# Learning a Nanobody Interface on Mog, One Replacement at a Time

The target is Mog, a bacterial molybdopterin biosynthesis protein.

Target sequence: MTGSHPQSTIPACVITVSDRCWRGEAEDLSGPLAARLLADYGIDASLLLVPDELEAIQEAIVSASKEGARLVFTTGGTGLAPRDVTPEATEALLSTRIHGLEDAMRRAGEGHAPAAALSRGLVGVTSRAPGGVLVVNAPGSSGGVKDAVGVIGPLVAHILDQLAGGDHPR

Starting nanobody sequence: EVQLVESGGGLVQPGGSLRLSCAASDYTLSIYSIGWYRQAPGKGREFVAAIFRSGSTDYADSVKGRFTISRDNSKNTVYLQMNSLRAEDTAVYYCAARRYTPPSKPYWGQGTQVTVSS

This is the structural model for those sequences.
Amino acid sequence: MTGSHPQSTIPACVITVSDRCWRGEAEDLSGPLAARLLADYGIDASLLLVPDELEAIQEAIVSASKEGARLVFTTGGTGLAPRDVTPEATEALLSTRIHGLEDAMRRAGEGHAPAAALSRGLVGVTSRAPGGVLVVNAPGSSGGVKDAVGVIGPLVAHILDQLAGGDHPR
Amino acid sequence: EVQLVESGGGLVQPGGSLRLSCAASDYTLSIYSIGWYRQAPGKGREFVAAIFRSGSTDYADSVKGRFTISRDNSKNTVYLQMNSLRAEDTAVYYCAARRYTPPSKPYWGQGTQVTVSS
């Protein structure tokens, strides 16, 4: 059964960054939401939960990449709170940032939440070689997750095609 | 398959101290973040303390200043020093080892009983 429905999906990992969820003091709502929304774009995401610890976030991104994720989507830790370190953890792992997507995600949120402009989330790739991994930092709120998936979801396959050195069909 | 083994529980008077240990025979605990959790009768399991791979630590508000988590990599053991114990600290204490790798699940010990009674 081929041709009428894609049989392949893009493997991904959704990482929730939250001290309270990691401790078991809050339920993780944003990670499962992100995975559900990403599925609409043919992206099959596993879930992972880490504390707001720089080395934990970095290990999670690296490990997901080594396990075959082509997209690593984080939610949480992108604001100005003292323990918000997801951008710093992520920046060290990126070879190339996609500043236009960072801006587009903030702009998508500003239409209904002016505080979206405060997000420090990054978007980039770990390498511009065929094995490169797209990393996206979304805010921890459900609205921030929806905005981020709406912006990047339509583009993930195209970005991965570019990393593979494709001729940009279409 | 490899179990974490907690030890050091027991009966102690209020104001007393106990030191819990969490060890594994076949795993190097230094590559894990180790958490202590506790479960009192009729309650859910609650967070007590954690030590991360970086060496940083975190504590539940109810135990800050009284409990200290530490790691001795040469003995492949994590300790929970519990001072100024109170009746509300009575619970089964579990250690959990986690890596930040998908798919991941924590490894749990079988628990050790701590009873604080006057």

No binding was ever measured: the structures and the effects on binding described here are all computed by models. Residues are numbered sequentially along each chain, not by an antibody scheme.

## S56L

The first mutant replaced Ser56, in the nanobody's CDR2, with leucine, and the predicted effect was negative. In the starting design, Ser56 hydrogen-bonded to the target's Glu53. Leu56 kept only a slight contact with that residue. The likely reason is polarity: a hydrocarbon side chain cannot replace a hydrogen bond to a charged glutamate. The starting design therefore remained the working design, with Ser56 in place.

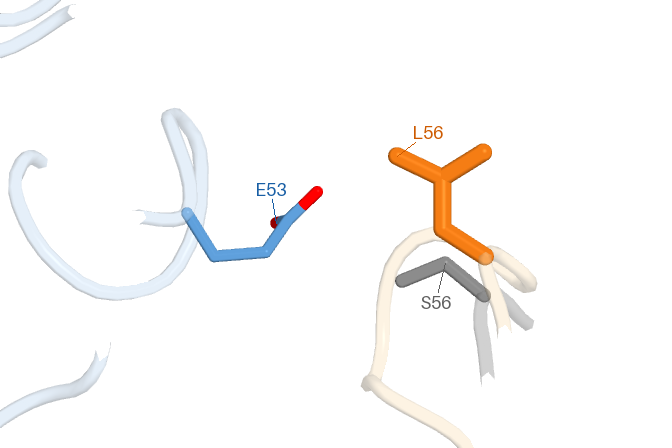
Close-up of S56L beside target residue Glu53, with the old side chain in gray, the new one in orange and the target in blue. Here and below, any dashes link polar atoms that lie close in one sampled model; only those that persist from model to model count as bonds in the text.

## R98Q

Next, Arg98 in CDR3 became glutamine. The predicted effect was positive, and the replacement was carried forward. Arg98 had rested against the target's Trp22, whereas Gln98 formed a hydrogen bond to that same residue. Elsewhere, the binder's Pro102 lost its contacts with target residues Ser63 and Ala64, so the gain did not come from a larger interface overall. A plausible reading is that a neutral, polar side chain suited this spot beside Trp22 better than a positively charged one.

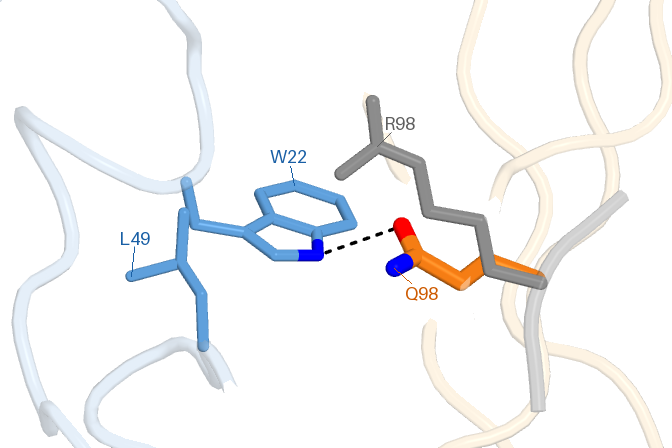
Close-up of R98Q, with target residues Trp22 and Leu49 drawn.

## S56L, with Gln98 present

The leucine replacement at CDR2 position 56 was then tried again, now in the working design carrying Gln98. Once more the predicted effect was negative. Ser56 gave up its hydrogen bond to the target's Glu53, and Leu56 offered little contact in return. This time there were gains elsewhere: the binder's Pro102 touched target residues Ser63 and Ala64, and its Ser104 touched the target's Leu48. These evidently did not compensate. The result fits the earlier inference that a nonpolar side chain is a poor partner for Glu53. Ser56 stayed.

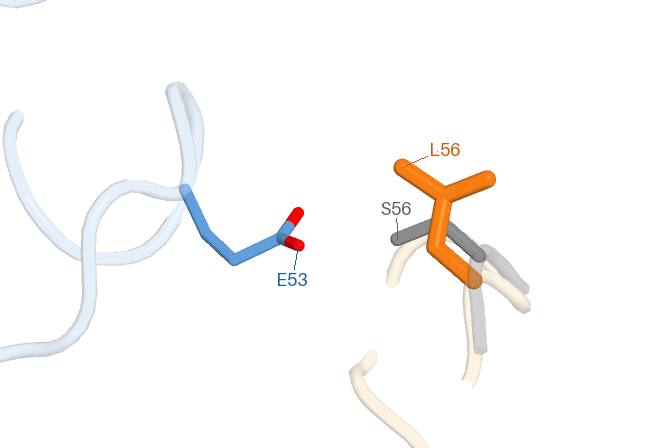
Close-up of S56L in the design carrying Gln98, with target residue Glu53 drawn.

## D58S

In this mutant, Asp58 of CDR2 was replaced with serine, and the predicted effect was negative. Asp58 had formed a salt bridge with the target's Arg23; Ser58 made a hydrogen bond to it instead. The binder's Tyr100 gained hydrogen bonds to target residues Trp22 and Ser63, the latter through Tyr100's backbone, and Pro102 regained contact with Ser63. Even so, the mutant ranked below the working design. Serine carries no charge, so it probably made a weaker partner for the positively charged arginine. Asp58 was retained.

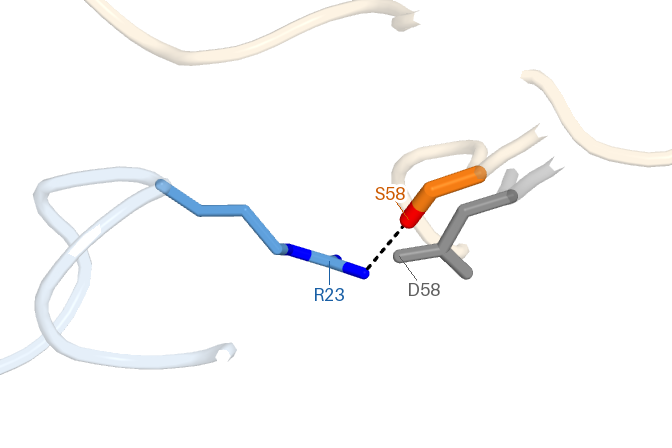
Close-up of D58S beside target residue Arg23.

## F52L

Phe52, also in CDR2, was replaced with leucine, with a strongly negative predicted effect. The phenylalanine had touched three target residues: Trp22, Pro51 and Glu53. Leu52 held on to Glu53 alone, and the neighboring Ser56 lost its hydrogen bond to Glu53 as well. Losing the aromatic ring, and the surface it covered, probably accounts for at least part of the damage. The working design kept Phe52.

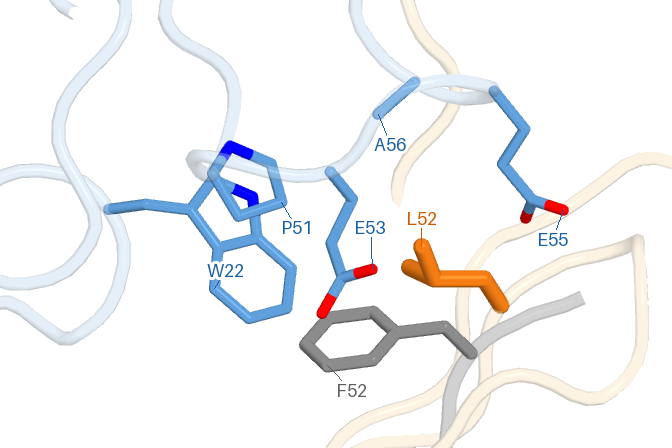
Close-up of F52L, with target residues Trp22, Pro51, Glu53, Glu55 and Ala56 drawn.

## Y100K

Attention now moved to Tyr100 in CDR3, which became lysine. The predicted effect was strongly negative. In the working design, Tyr100 reached target residues Trp22, Val50, Pro51, Ala56 and Glu59, a largely nonpolar setting with one acidic residue at its edge. For the lysine mutant, the model could not settle on a reliable placement, so its new contacts cannot be read. A charged side chain was probably a poor substitute for an aromatic one among so many nonpolar neighbors. Tyr100 stayed.

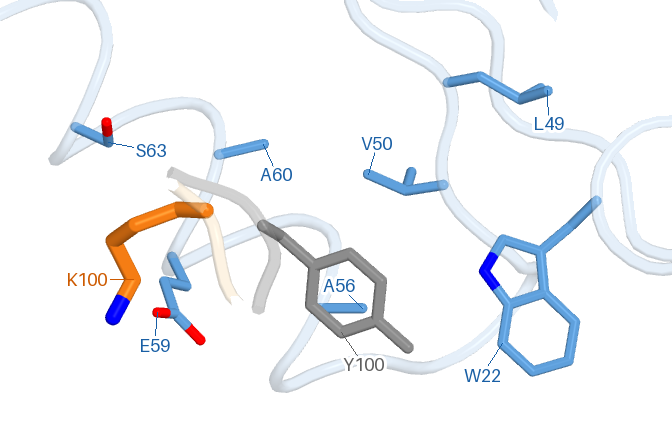
Close-up of Y100K, with the mutant laid onto the earlier design's pose and target residues including Trp22, Val50, Ala56 and Glu59 drawn.

## Y100R

Arginine at the same CDR3 position also had a strongly negative predicted effect. It replaced the same tyrosine, with the same target contacts at Trp22, Val50, Pro51, Ala56 and Glu59, and again no trustworthy placement emerged. Arginine is longer than lysine and its charge is spread differently, yet it fared no better in kind. That is consistent with positive charge being unsuitable here, despite the nearby Glu59. The working design was unchanged.

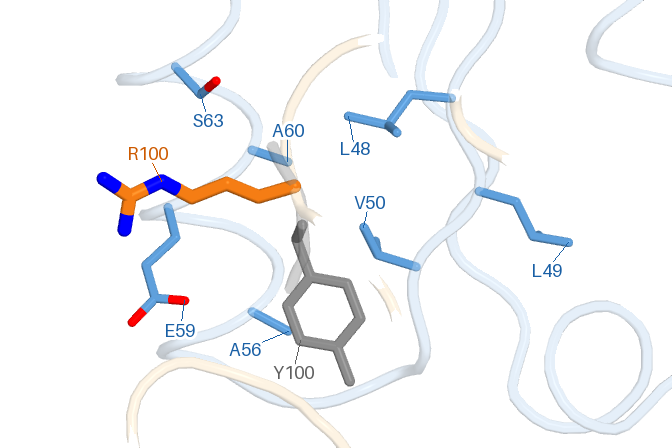
Close-up of Y100R, with target residues including Leu49, Val50, Ala56 and Glu59 drawn.

## S54Y

Ser54 in CDR2 was replaced with tyrosine, and the prediction was negative. Ser54 had hydrogen-bonded to the target's Glu55 through its own backbone. In the mutant, the Tyr54 side chain lay against Glu55, but the backbone hydrogen bond was gone. Pro102 gained contact with the target's Ser63, without rescuing the result. The much larger side chain may have disturbed a close backbone approach that small serine allowed. Ser54 was kept.

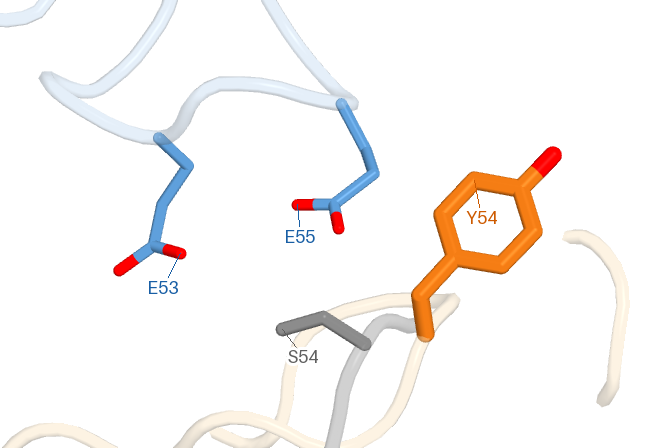
Close-up of S54Y, with target residues Glu53 and Glu55 drawn.

## F52H

Position 52 of CDR2 was revisited, this time with histidine in place of phenylalanine. Here the predicted effect was positive, and His52 entered the working design. It kept the contacts with target residues Pro51 and Glu53 but gave up the one with Trp22, while the binder's framework residue Phe47 gained contact with the target's Glu25. Histidine is aromatic, like phenylalanine, but more polar, which may suit a site bordered by Glu53. Leucine, by contrast, had offered neither property.

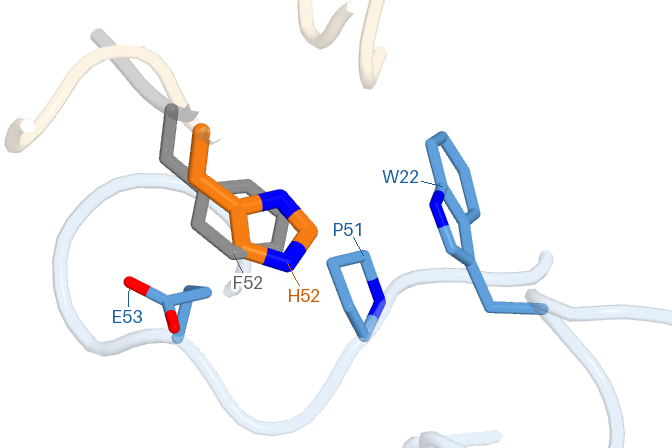
Close-up of F52H, with target residues Trp22, Pro51 and Glu53 drawn.

## Y100L

Leucine then replaced Tyr100 in CDR3, and the predicted effect was strongly negative. Tyr100 had been touching target residues Trp22, Pro51 and Ala56; Leu100 met only Ala56 and Glu59. The binding pose shifted too. The binder's Ala50 gained Trp22, but Phe47 lost Glu25 and Thr101 lost Glu59. Since leucine is nonpolar, greasiness alone evidently was not enough; the missing aromatic ring is a likely part of the explanation. Tyr100 remained.

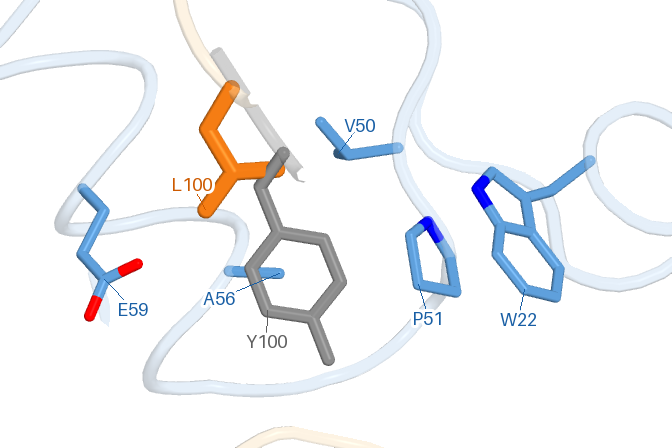
Close-up of Y100L, with target residues Trp22, Val50, Pro51, Ala56 and Glu59 drawn.

## Y59F

Replacing Tyr59 in CDR2 with phenylalanine left the predicted effect essentially neutral. Both side chains made only marginal contact with the target's Arg23. The replacement removes just a hydroxyl group, and with no clear partner recorded for it, little was probably lost. The working design kept Tyr59.

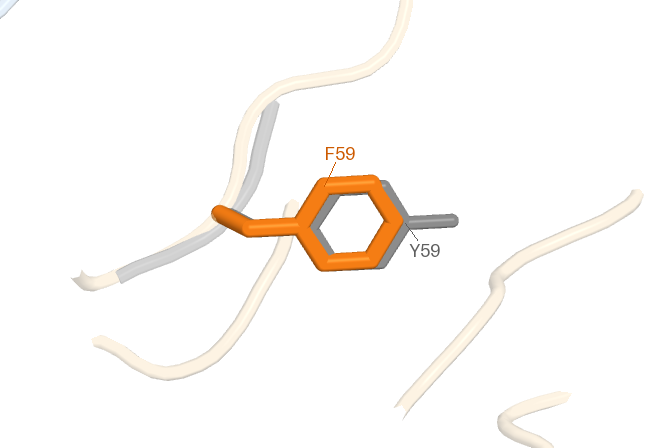
Close-up of Y59F, where no target residue lies close enough to be drawn.

## Y100T

Threonine was the next replacement for Tyr100, again with a strongly negative predicted effect. The tyrosine's contacts with target residues Trp22, Pro51 and Ala56 disappeared, Thr100 found no lasting contact of its own, and the nanobody adopted a different pose. Threonine is small and has no ring, so it probably could not fill the space that tyrosine had occupied. Tyr100 was kept.

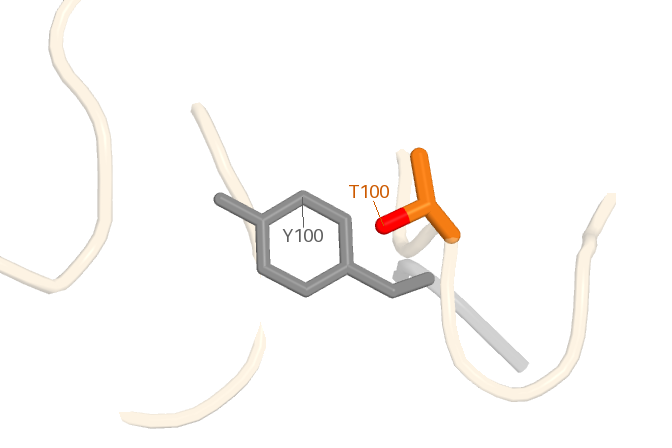
Close-up of Y100T, with the old binder laid onto the new pose and no target residue close enough to be drawn.

## T101P

Next door in CDR3, Thr101 became proline, and the predicted effect was strongly negative. Thr101 had touched target residues Glu59 and Ser63. No dependable placement was predicted for the mutant, so the fate of those contacts is unknown, and the contacts alone do not explain the size of the drop. Thr101 stayed.

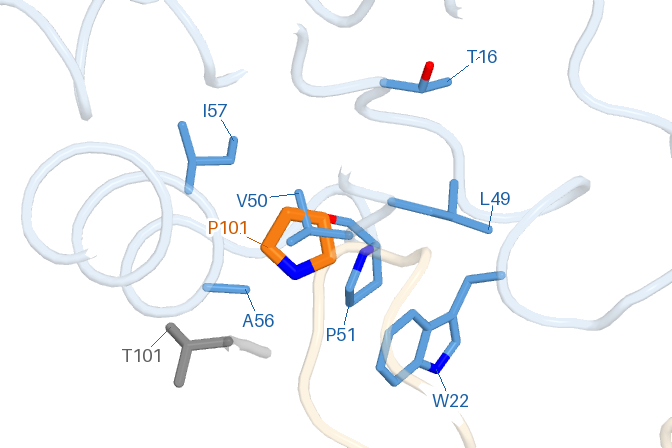
Close-up of T101P, with the mutant laid onto the earlier design's pose and target residues including Trp22, Val50, Pro51 and Ala56 drawn.

## S104Y

Ser104, near the end of CDR3, was replaced with tyrosine. The predicted effect was strongly negative, although the local contacts looked richer. Ser104 had only grazed the target's Leu48, whereas Tyr104 lay against Leu48 and its side chain hydrogen-bonded to the backbone of the target's Leu49. These contacts do not explain the result; tyrosine's bulk is a possible cause, but an unproven one. The working design kept Ser104.

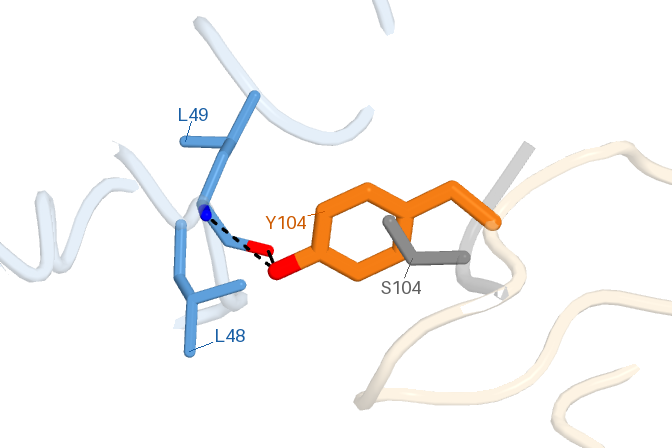
Close-up of S104Y, with target residues Leu48 and Leu49 drawn.

## S104N

Asparagine at the same position had a positive predicted effect and was carried forward. Asn104 made the same kinds of contact as Tyr104 had: against the target's Leu48, and from its side chain to the backbone of Leu49. Tyr100 also regained the target's Val50, and the binder's Asp58 no longer sat close to the target's like-charged Asp19, though Phe47 lost Glu25. Asparagine's compact, polar side chain probably secured the hydrogen bond without tyrosine's bulk.

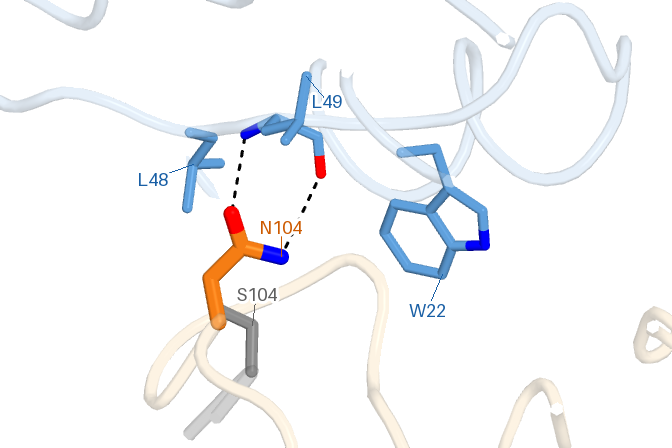
Close-up of S104N, with target residues Trp22, Leu48 and Leu49 drawn.

## D58K

Finally, Asp58 in CDR2 was replaced with lysine, and the predicted effect was strongly negative. Asp58 had held its salt bridge with the target's Arg23. Lysine reverses the charge, and like charges repel, which is the probable reason; the model gave no reliable placement to confirm it. Asp58 stayed.

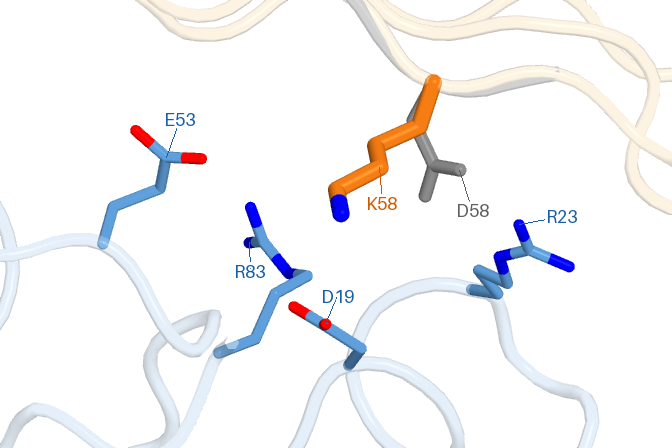
Close-up of D58K, with the mutant laid onto the earlier design's pose and target residues Asp19, Arg23, Glu53 and Arg83 drawn.

## The best design

The best design combined R98Q, F52H and S104N, and its predicted improvement over the starting nanobody was large.

Final nanobody sequence: EVQLVESGGGLVQPGGSLRLSCAASDYTLSIYSIGWYRQAPGKGREFVAAIHRSGSTDYADSVKGRFTISRDNSKNTVYLQMNSLRAEDTAVYYCAAQRYTPPNKPYWGQGTQVTVSS

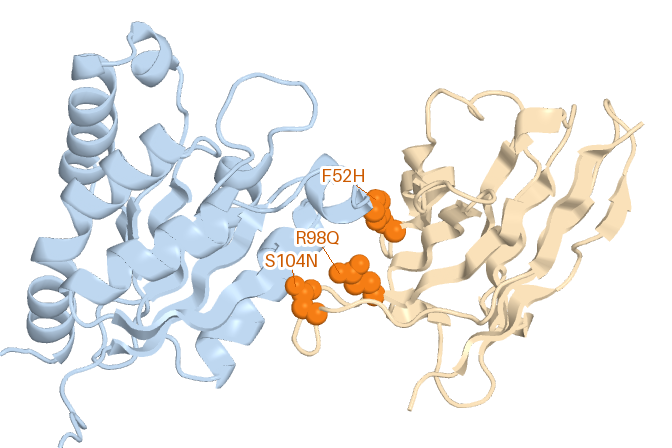
The whole final complex, with the target in pale blue, the binder in pale orange and the side chains that differ from the start as orange spheres.

## What this target wants from a binder

The predictions favor an aromatic anchor at binder position 100, set among the target's Trp22, Val50, Pro51 and Ala56. Lysine, arginine, leucine and threonine all failed there by a wide margin, so neither charge nor greasiness alone substitutes for tyrosine.

In CDR2, they favor a negative charge at position 58 to pair with the target's Arg23: serine was worse and lysine far worse. Position 56 favors small, polar serine near Glu53 over leucine, a result seen in two backgrounds. Position 52 favors an aromatic side chain, with histidine ahead of phenylalanine and leucine far behind. Position 54 favored serine over bulky tyrosine, while position 59 tolerated the loss of its hydroxyl.

In CDR3, glutamine beat arginine at position 98, though its hydrogen bond to Trp22 became simple contact in the final model. Position 104 favors compact, polar asparagine reaching Leu48 and Leu49; tyrosine made similar contacts and did far worse, a warning that more contact is not always better. Proline at 101 is best avoided, for reasons the contacts leave open. Arg53, which forms salt bridges with the target's Glu55 and Glu59 in the final model, was never varied, so its importance remains untested.